Researcher: The target is a PD(D/E)XK endonuclease domain-containing protein from Halobacteria.

Target sequence: MKVGLSVSVPFGDSDRYDLLVDDYETLYRVQCKTGSWVNGSIRFNLYSSTVEESGRVDTDYTPDEIDAYAVYSPKTEHVYWVPIGDTGNGEMRLRVEDPHPKAPKSRINWAEEYRLTEQII

Starting nanobody: EVQLVESGGGVVQPGGSLRLSCVASRIDKPSAFMAWYRQTPGNQRDWLATIFKRRISHYADSVKGRFTVSRDNAKNTVYLQMNSLRPEDTALYYCRDILHDYWGQGTLVTVSS

Backbone model:
């Protein structure tokens, strides 16, 4: 039994996940995202967007469709695995830099909680 | 249902040490991506430490330098070594399998003189 992860790309494009990730016990349906940098955090959307005759349509991902997001940040050059059950609505932010000292005290989703990759430097 | 089982909690004096263990109840081993959390009454769970594979580990600032997460593949167990314990470390400690999204029931750690 291997300890690492294997990645497969699905044949066709009708499913709303980008990858199947296999730990040789469970297959995970994974949506890949590129996170943007906003005020010391990595931000990514929790939906897909399509353009239809009626205009732009945003469609949230659901637990029936995916198990997790794999988020790449060009700023940190790391990949983060975020279970869909940890996500809220619309967008999620993973905190990298310390918050402003006067920011409201609330739960912080630290990027380091979800980091899969080693520090490059 | 698959459950993670934490053990090793107990009562310890300030400055003391404990080692927590986490095993899966119905599968061969915890996944490659495991984490430890703790919770005090009335509060959300706080993330403490994450380990990916054997050696990629990350820590919350509140425990960095005092806590060490590790994995023993021969025993299929994930550990949290807690040193220099303080009264504010008193909490219910959980392990989590992040890939499977499984949680344990928790093990209580009490730090008091």

Modeller: All the structures and binding outcomes here are computed predictions, and none comes from an experiment.

Researcher: The first round makes Phe33Arg in the binder's CDR1 and Phe52Lys in CDR2. What happens?

Modeller: The variant scores below the starting design, which stays the running best. Binder Phe33 lies against target Trp81, Tyr114, Arg115 and Leu116, and Phe52 also meets that leucine. Charged side chains may suit this largely hydrophobic patch poorly, but the variant has no reliable pose to check.

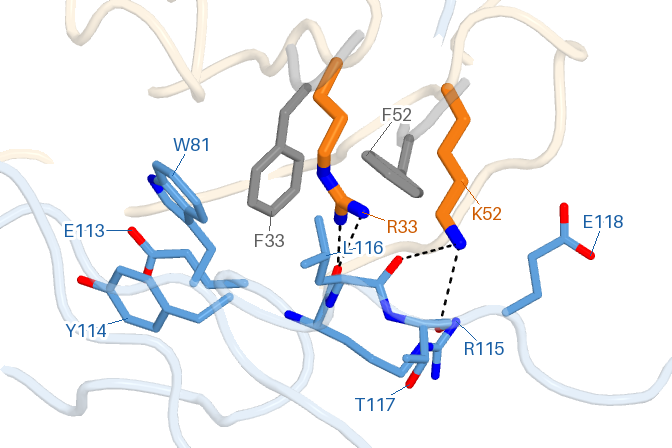
Phe33Arg and Phe52Lys, with old side chains gray, new ones orange and target residues, including Trp81, Tyr114 and Leu116, blue. The close-ups each come from a single predicted structure, whose polar contacts are dashed; a bond that most other predictions lack is treated as absent in the text.

Researcher: What about Phe52Leu with His58Phe, both in CDR2?

Modeller: Predicted affinity falls sharply. Binder His58 hydrogen-bonds to target Glu112 and Arg115, which a phenylalanine side chain cannot do, and leucine offers less surface to target Leu116. Either could matter, though the new arrangement is uncertain.

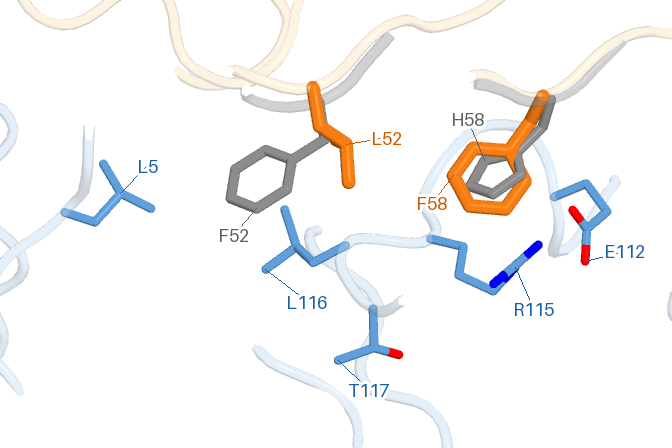
His58Phe and Phe52Leu, laid onto the earlier design's pose, near target Glu112, Arg115 and Leu116.

Researcher: And Lys29Leu in CDR1 with Ile56Asn in CDR2?

Modeller: This pair underperforms in silico. Binder Lys29 only grazes target Glu25, while Ile56 rests against target Glu118. The changes remove a positive charge and a branched hydrophobic side chain, but without a dependable structure the cause stays open.

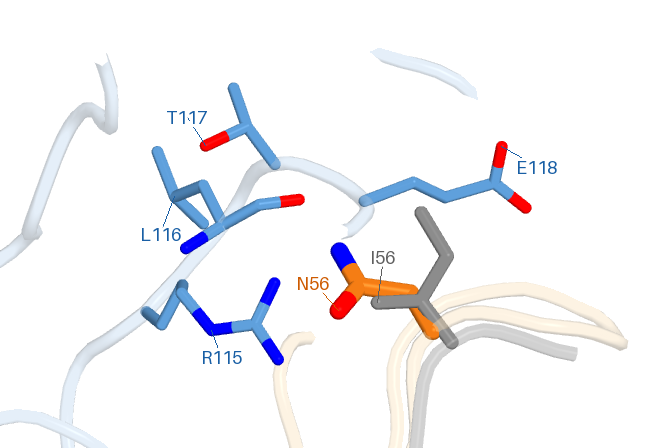
Ile56Asn, laid onto the earlier design's pose, beside target Arg115 through Glu118.

Researcher: How do Ile27Lys in CDR1 and His100Tyr in CDR3 fare?

Modeller: They are expected to reduce affinity. Binder Ile27 has no lasting contact, whereas His100 hydrogen-bonds to target Thr26 and Tyr28. The larger tyrosine might upset those bonds, although the variant cannot be placed with confidence.

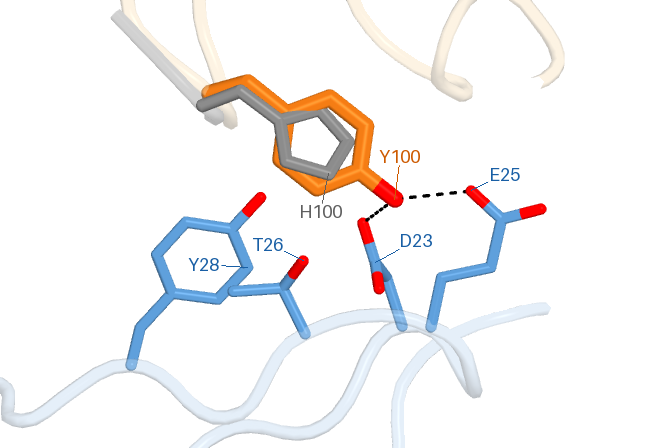
His100Tyr with target Asp23, Glu25, Thr26 and Tyr28.

Researcher: What does Ser31Tyr do alone, in CDR1?

Modeller: It scores far below the running best. Binder Ser31 holds no stable contact, so a lost interaction there does not explain the result. A bulky ring could crowd the interface or reshape the loop, but no trustworthy pose shows either.

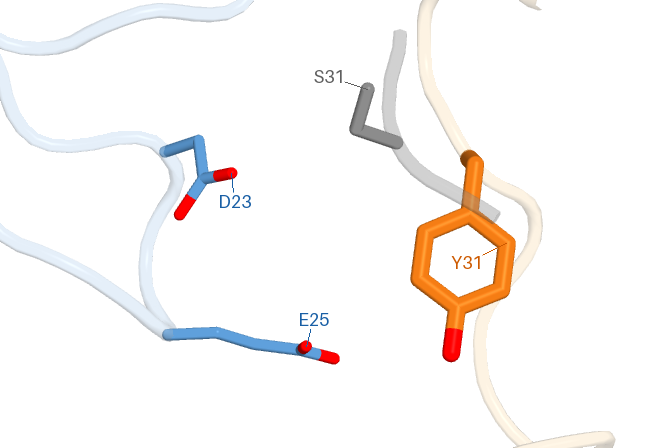
Ser31Tyr with target Asp23 and Glu25.

Researcher: Next come Ile98Val and Asp101Leu, both in CDR3.

Modeller: Together they underperform badly in silico. Binder Ile98 sits against target Pro83, and Asp101 is near the similarly charged target Asp86. Removing that repulsion sounds helpful, but a shorter side chain at 98 or an altered loop may cost more. The new contacts are unresolved.

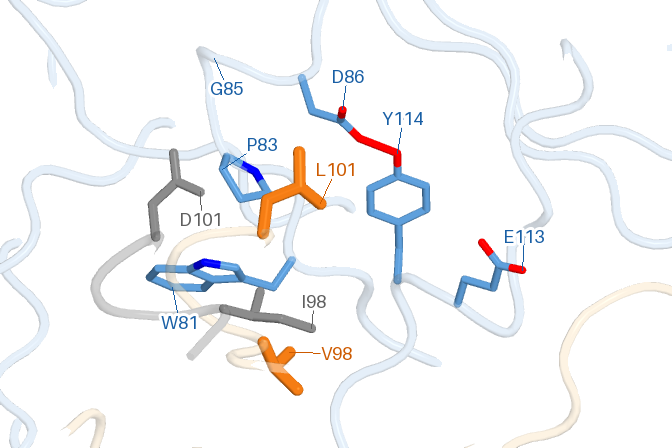
Ile98Val and Asp101Leu near target Trp81, Pro83 and Asp86.

Researcher: What about Phe33Trp by itself?

Modeller: Predicted affinity falls, and no convincing pose emerges. Tryptophan remains aromatic but is larger, so the space beside target Trp81, Tyr114 and Leu116 may not accommodate extra bulk.

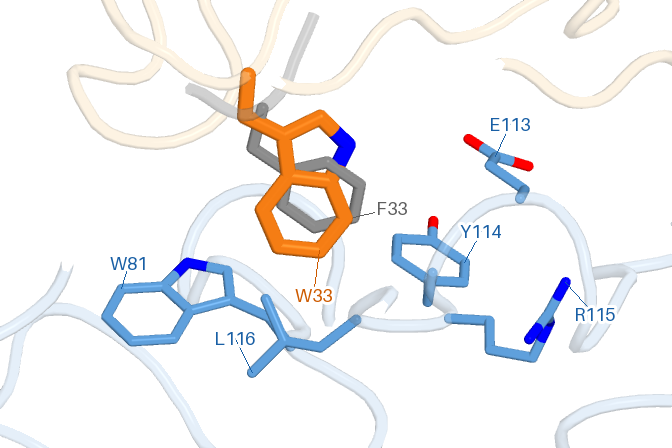
Phe33Trp among target Trp81, Tyr114, Arg115 and Leu116.

Researcher: And Asp28Ala with Lys29Arg, in CDR1?

Modeller: The variant scores level with the starting design and is not kept. Neither residue at binder position 28 engages the target steadily. Arg29 turns lysine's faint contact with target Glu25 into packing and a salt bridge, with no evident benefit, perhaps because water competes for those charges.

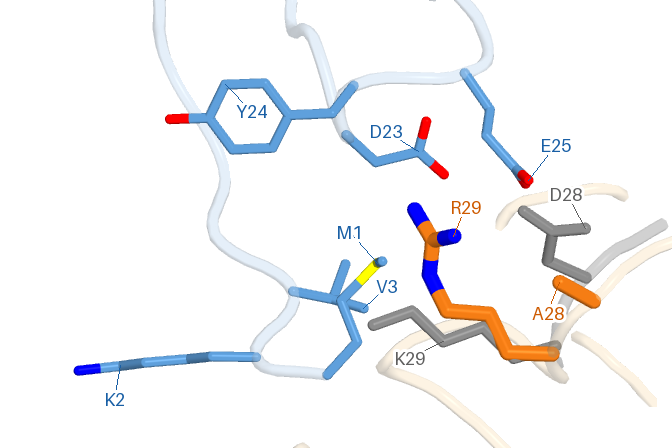
Lys29Arg and Asp28Ala near target Asp23, Tyr24 and Glu25.

Researcher: What comes of His58Thr in CDR2 with Leu99Arg in CDR3?

Modeller: They are expected to reduce affinity greatly. Threonine may be too short to reach target Glu112 and Arg115, and arginine puts a charge where binder Leu99 nestles against target Tyr28 and Trp81. Both explanations are tentative, as the pose is unreliable.

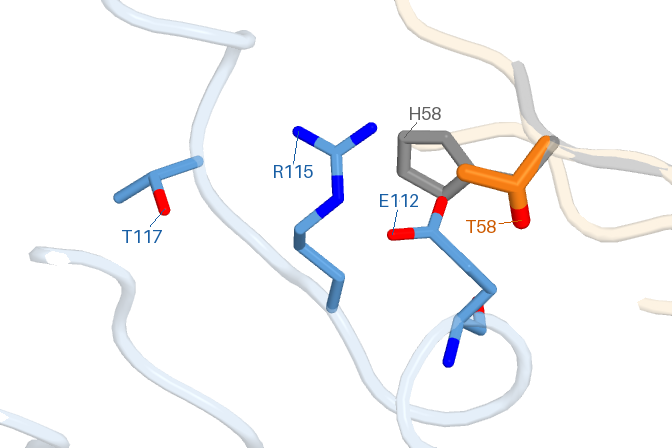
His58Thr, laid onto the earlier design's pose, with target Glu112, Arg115 and Thr117.

Researcher: How about Phe52Arg in CDR2 with His100Arg in CDR3?

Modeller: This pair outperforms the starting design in silico and becomes the running best. Binder Arg52 still rests on target Leu116 and adds a hydrogen bond to its backbone. Binder Arg100 keeps the bond to target Thr26 but loses the one to Tyr28. Elsewhere, binder Trp47 and His58 lose packing against target Trp110 and Glu112, respectively. Long, positive hydrogen-bond donors plausibly suit this acidic target, but neither change can take the credit alone.

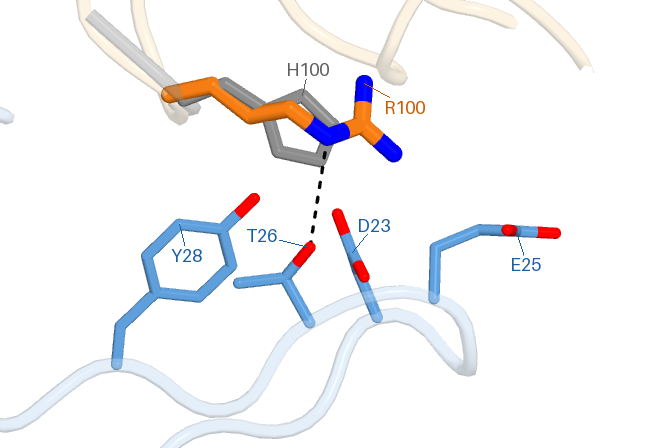
His100Arg with target Asp23, Glu25, Thr26 and Tyr28.

Researcher: On that design, what does Ile56Thr do?

Modeller: Predicted affinity is about unchanged, so the running best keeps Ile56. Threonine's hydroxyl forms a hydrogen bond to target Glu118 in place of isoleucine's packing, apparently an even trade.

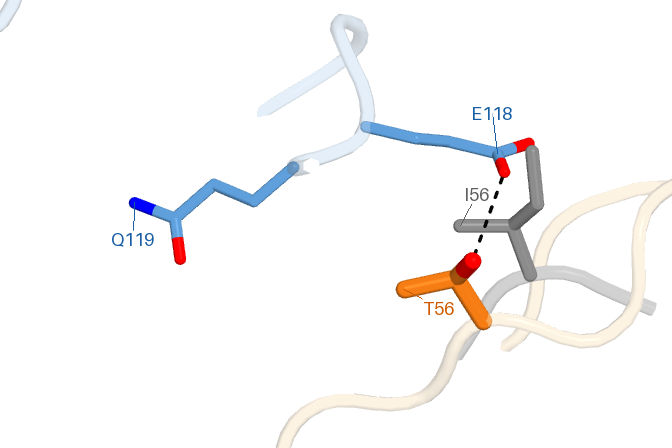
Ile56Thr beside target Glu118 and Gln119.

Researcher: And Leu99Val in CDR3?

Modeller: It scores below the running best. Valine still touches target Tyr28 and Trp81, but binder Arg52 loses its hold on target Leu116 and approaches the positive target Arg115, while binder Arg100 loses its bond to target Thr26. The shorter side chain may shift the whole binder, at a cost that added contacts with target Glu25 and Trp110 do not repay.

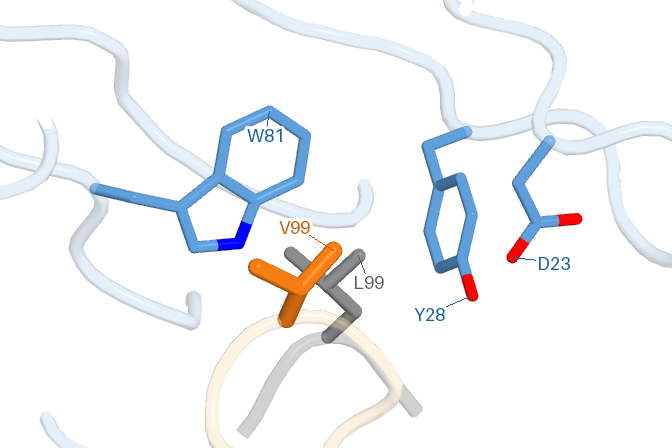
Leu99Val with target Asp23, Tyr28 and Trp81.

Researcher: What happens with Phe33Pro and Ile56Phe?

Modeller: The combination underperforms in silico. Binder Pro33 just brushes target Leu116, giving up phenylalanine's broad contact, while Phe56 lies against target Glu118 as isoleucine does. Binder Ile98 also leaves target Pro83. Lost hydrophobic contact probably outweighs new hydrogen bonds to the target backbone at Asp23 and Thr117.

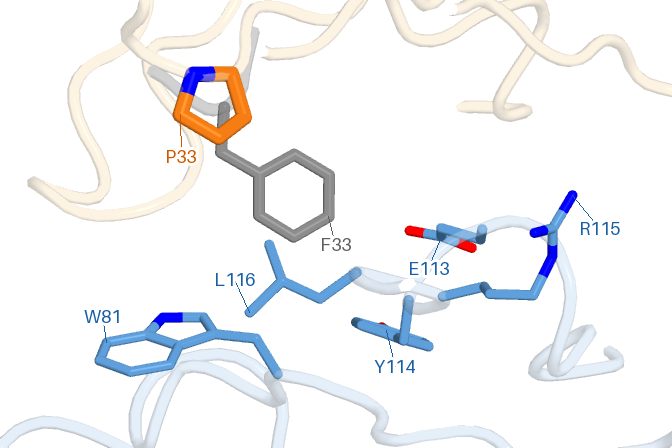
Phe33Pro among target Trp81, Tyr114 and Leu116.

Researcher: What about Phe33Ile with Ile56Thr?

Modeller: Predicted affinity rises sharply, and both changes join the running best. Binder Ile33 contacts only target Leu116, while Thr56 both touches and hydrogen-bonds to target Glu118. Binder His58 regains its packing against target Glu112, although Arg52 stops resting on target Leu116 and nears target Arg115. Since Ile56Thr alone is neutral, the gain points to Phe33Ile, at least alongside threonine. A smaller hydrophobic side chain may let the binder seat better, though its own contacts do not explain so large a gain.

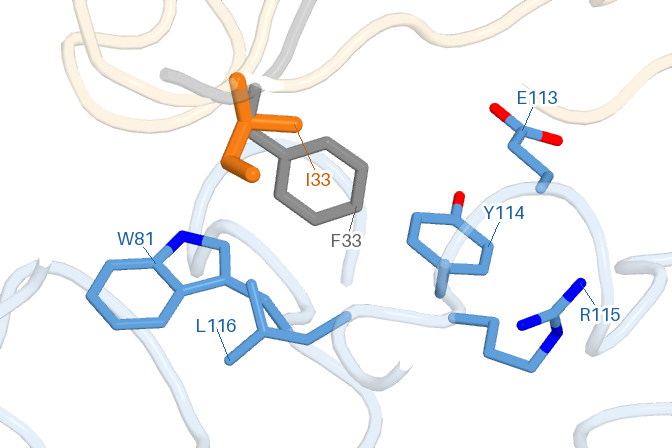
Phe33Ile among target Trp81, Tyr114 and Leu116.

Researcher: How do Arg54Asp and His58Tyr, both in CDR2, compare?

Modeller: They score below the running best. Binder Asp54 loses arginine's fleeting contact with target Lys2. Binder Tyr58 stays against target Glu112 and Arg115, exchanging histidine's bond to the Glu112 backbone for bonds to target Arg115 and Glu118. CDR1 also gains contacts with target Tyr24 and Glu25. The lost backbone bond, or added negative charge facing an acidic target, may outweigh these gains.

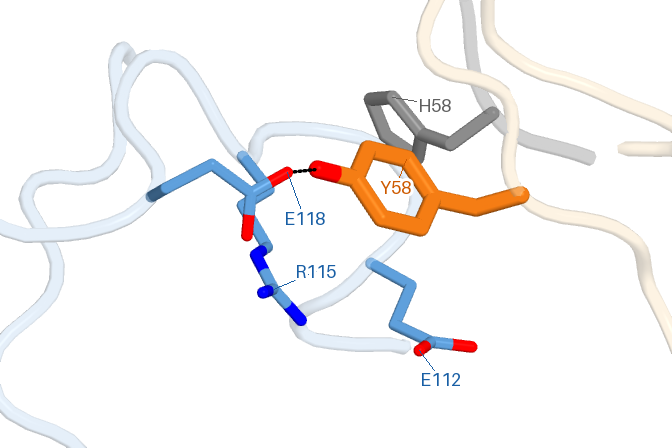
His58Tyr with target Glu112, Arg115 and Glu118.

Researcher: And Arg52Pro in CDR2 with Ile98Ser in CDR3?

Modeller: Predicted affinity falls steeply. In the running best, binder Arg52 hydrogen-bonds to the target backbone at Leu116 and Thr117. Proline cannot donate such bonds and hardly reaches this stretch, and binder Thr56 loses its bond to target Glu118. Binder Ser98, like isoleucine here, only skims target Trp81 and Pro83. Disrupted CDR2 bonding seems the likelier cause, despite new contacts with target Val3, Glu118 and Gln119, but the pair leaves that unproven.

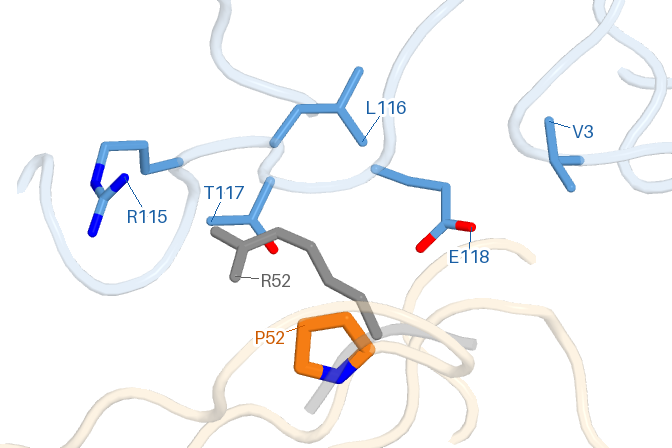
Arg52Pro near target Leu116, Thr117 and Glu118.

Researcher: What do Ser31Leu in CDR1 and His58Arg in CDR2 give?

Modeller: They are expected to reduce affinity. Binder Leu31 loses serine's light touch on target Asp23 and Tyr28. Binder Arg58 forms a salt bridge with target Asp98 and lies against target Trp110 and Glu112, but gives up the Glu112 backbone bond and the contact with target Arg115. Binder Thr56 again loses its bond to target Glu118. New contacts elsewhere with target Glu25 and Glu118 apparently do not compensate.

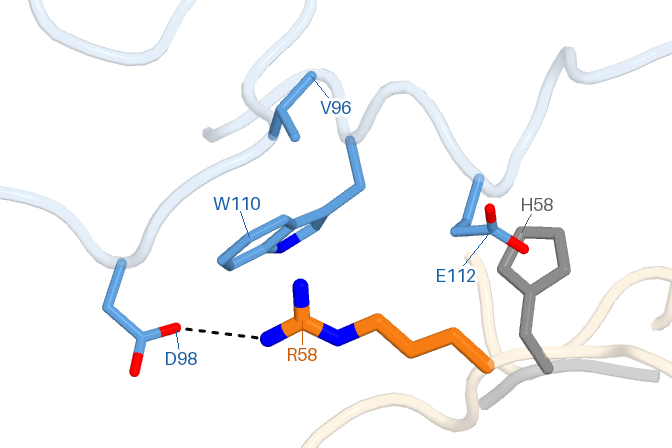
His58Arg, with the old binder laid onto the new pose, near target Asp98, Trp110 and Glu112.

Researcher: What about Ile33Leu alone?

Modeller: It is expected to enhance affinity and becomes the running best. Binder Leu33 keeps the contact with target Leu116 and also reaches target Tyr114. Leucine is the same size as isoleucine but branches farther from the backbone, which probably fits this patch better.

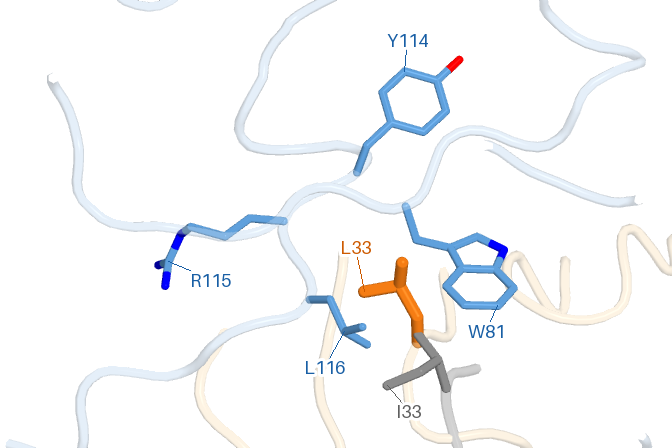
Ile33Leu among target Trp81, Tyr114 and Leu116.

Researcher: Which design is best overall?

Modeller: The one carrying Phe33Leu, Phe52Arg, Ile56Thr and His100Arg. It scores far above the start, and its interface is predicted with confidence.

Its sequence is: EVQLVESGGGVVQPGGSLRLSCVASRIDKPSALMAWYRQTPGNQRDWLATIRKRRTSHYADSVKGRFTVSRDNAKNTVYLQMNSLRPEDTALYYCRDILRDYWGQGTLVTVSS

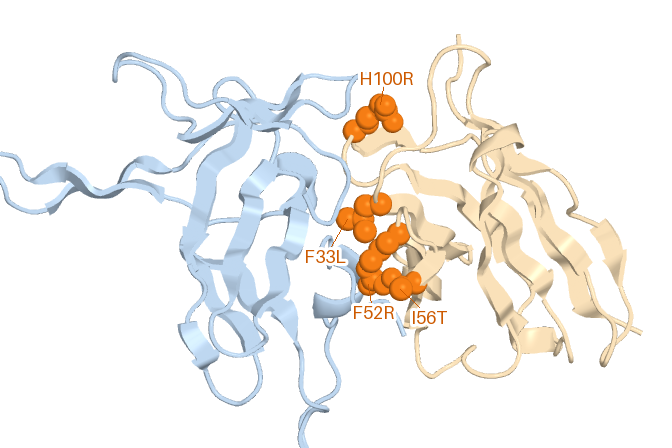
The whole final complex, with the target pale blue, the binder pale orange and side chains that differ from the start as orange spheres.

Researcher: What does this target want from a binder?

Modeller: The predictions favor well-fitted hydrophobic side chains surrounded by polar contacts. At binder position 33, leucine against target Tyr114 and Leu116 does best, ahead of isoleucine, while tryptophan does poorly. At 99, leucine is preferred to valine against target Tyr28 and Trp81, with binder Ile98 alongside on target Pro83.

In CDR2, they favor hydrogen bonding to the target's Glu112 to Glu118 stretch. In the final model, binder Arg52 bonds to the backbone there and forms a salt bridge with Glu112, His58 bonds to target Glu112 and Arg115, and Thr56 bonds to target Glu118. In CDR3, Arg100 and Arg96 pair with target Asp23 and Asp86, respectively. The unchanged framework contributes too, with Tyr37 and Trp47 meeting target Glu113.

The predictions argue against tyrosine at 31 and, less firmly because those changes come in pairs, against proline at 33 or 52, arginine at 33 or 99, and replacing His58. They favor preserving the hydrophobic fit and the bonds to the target backbone over simply adding salt bridges.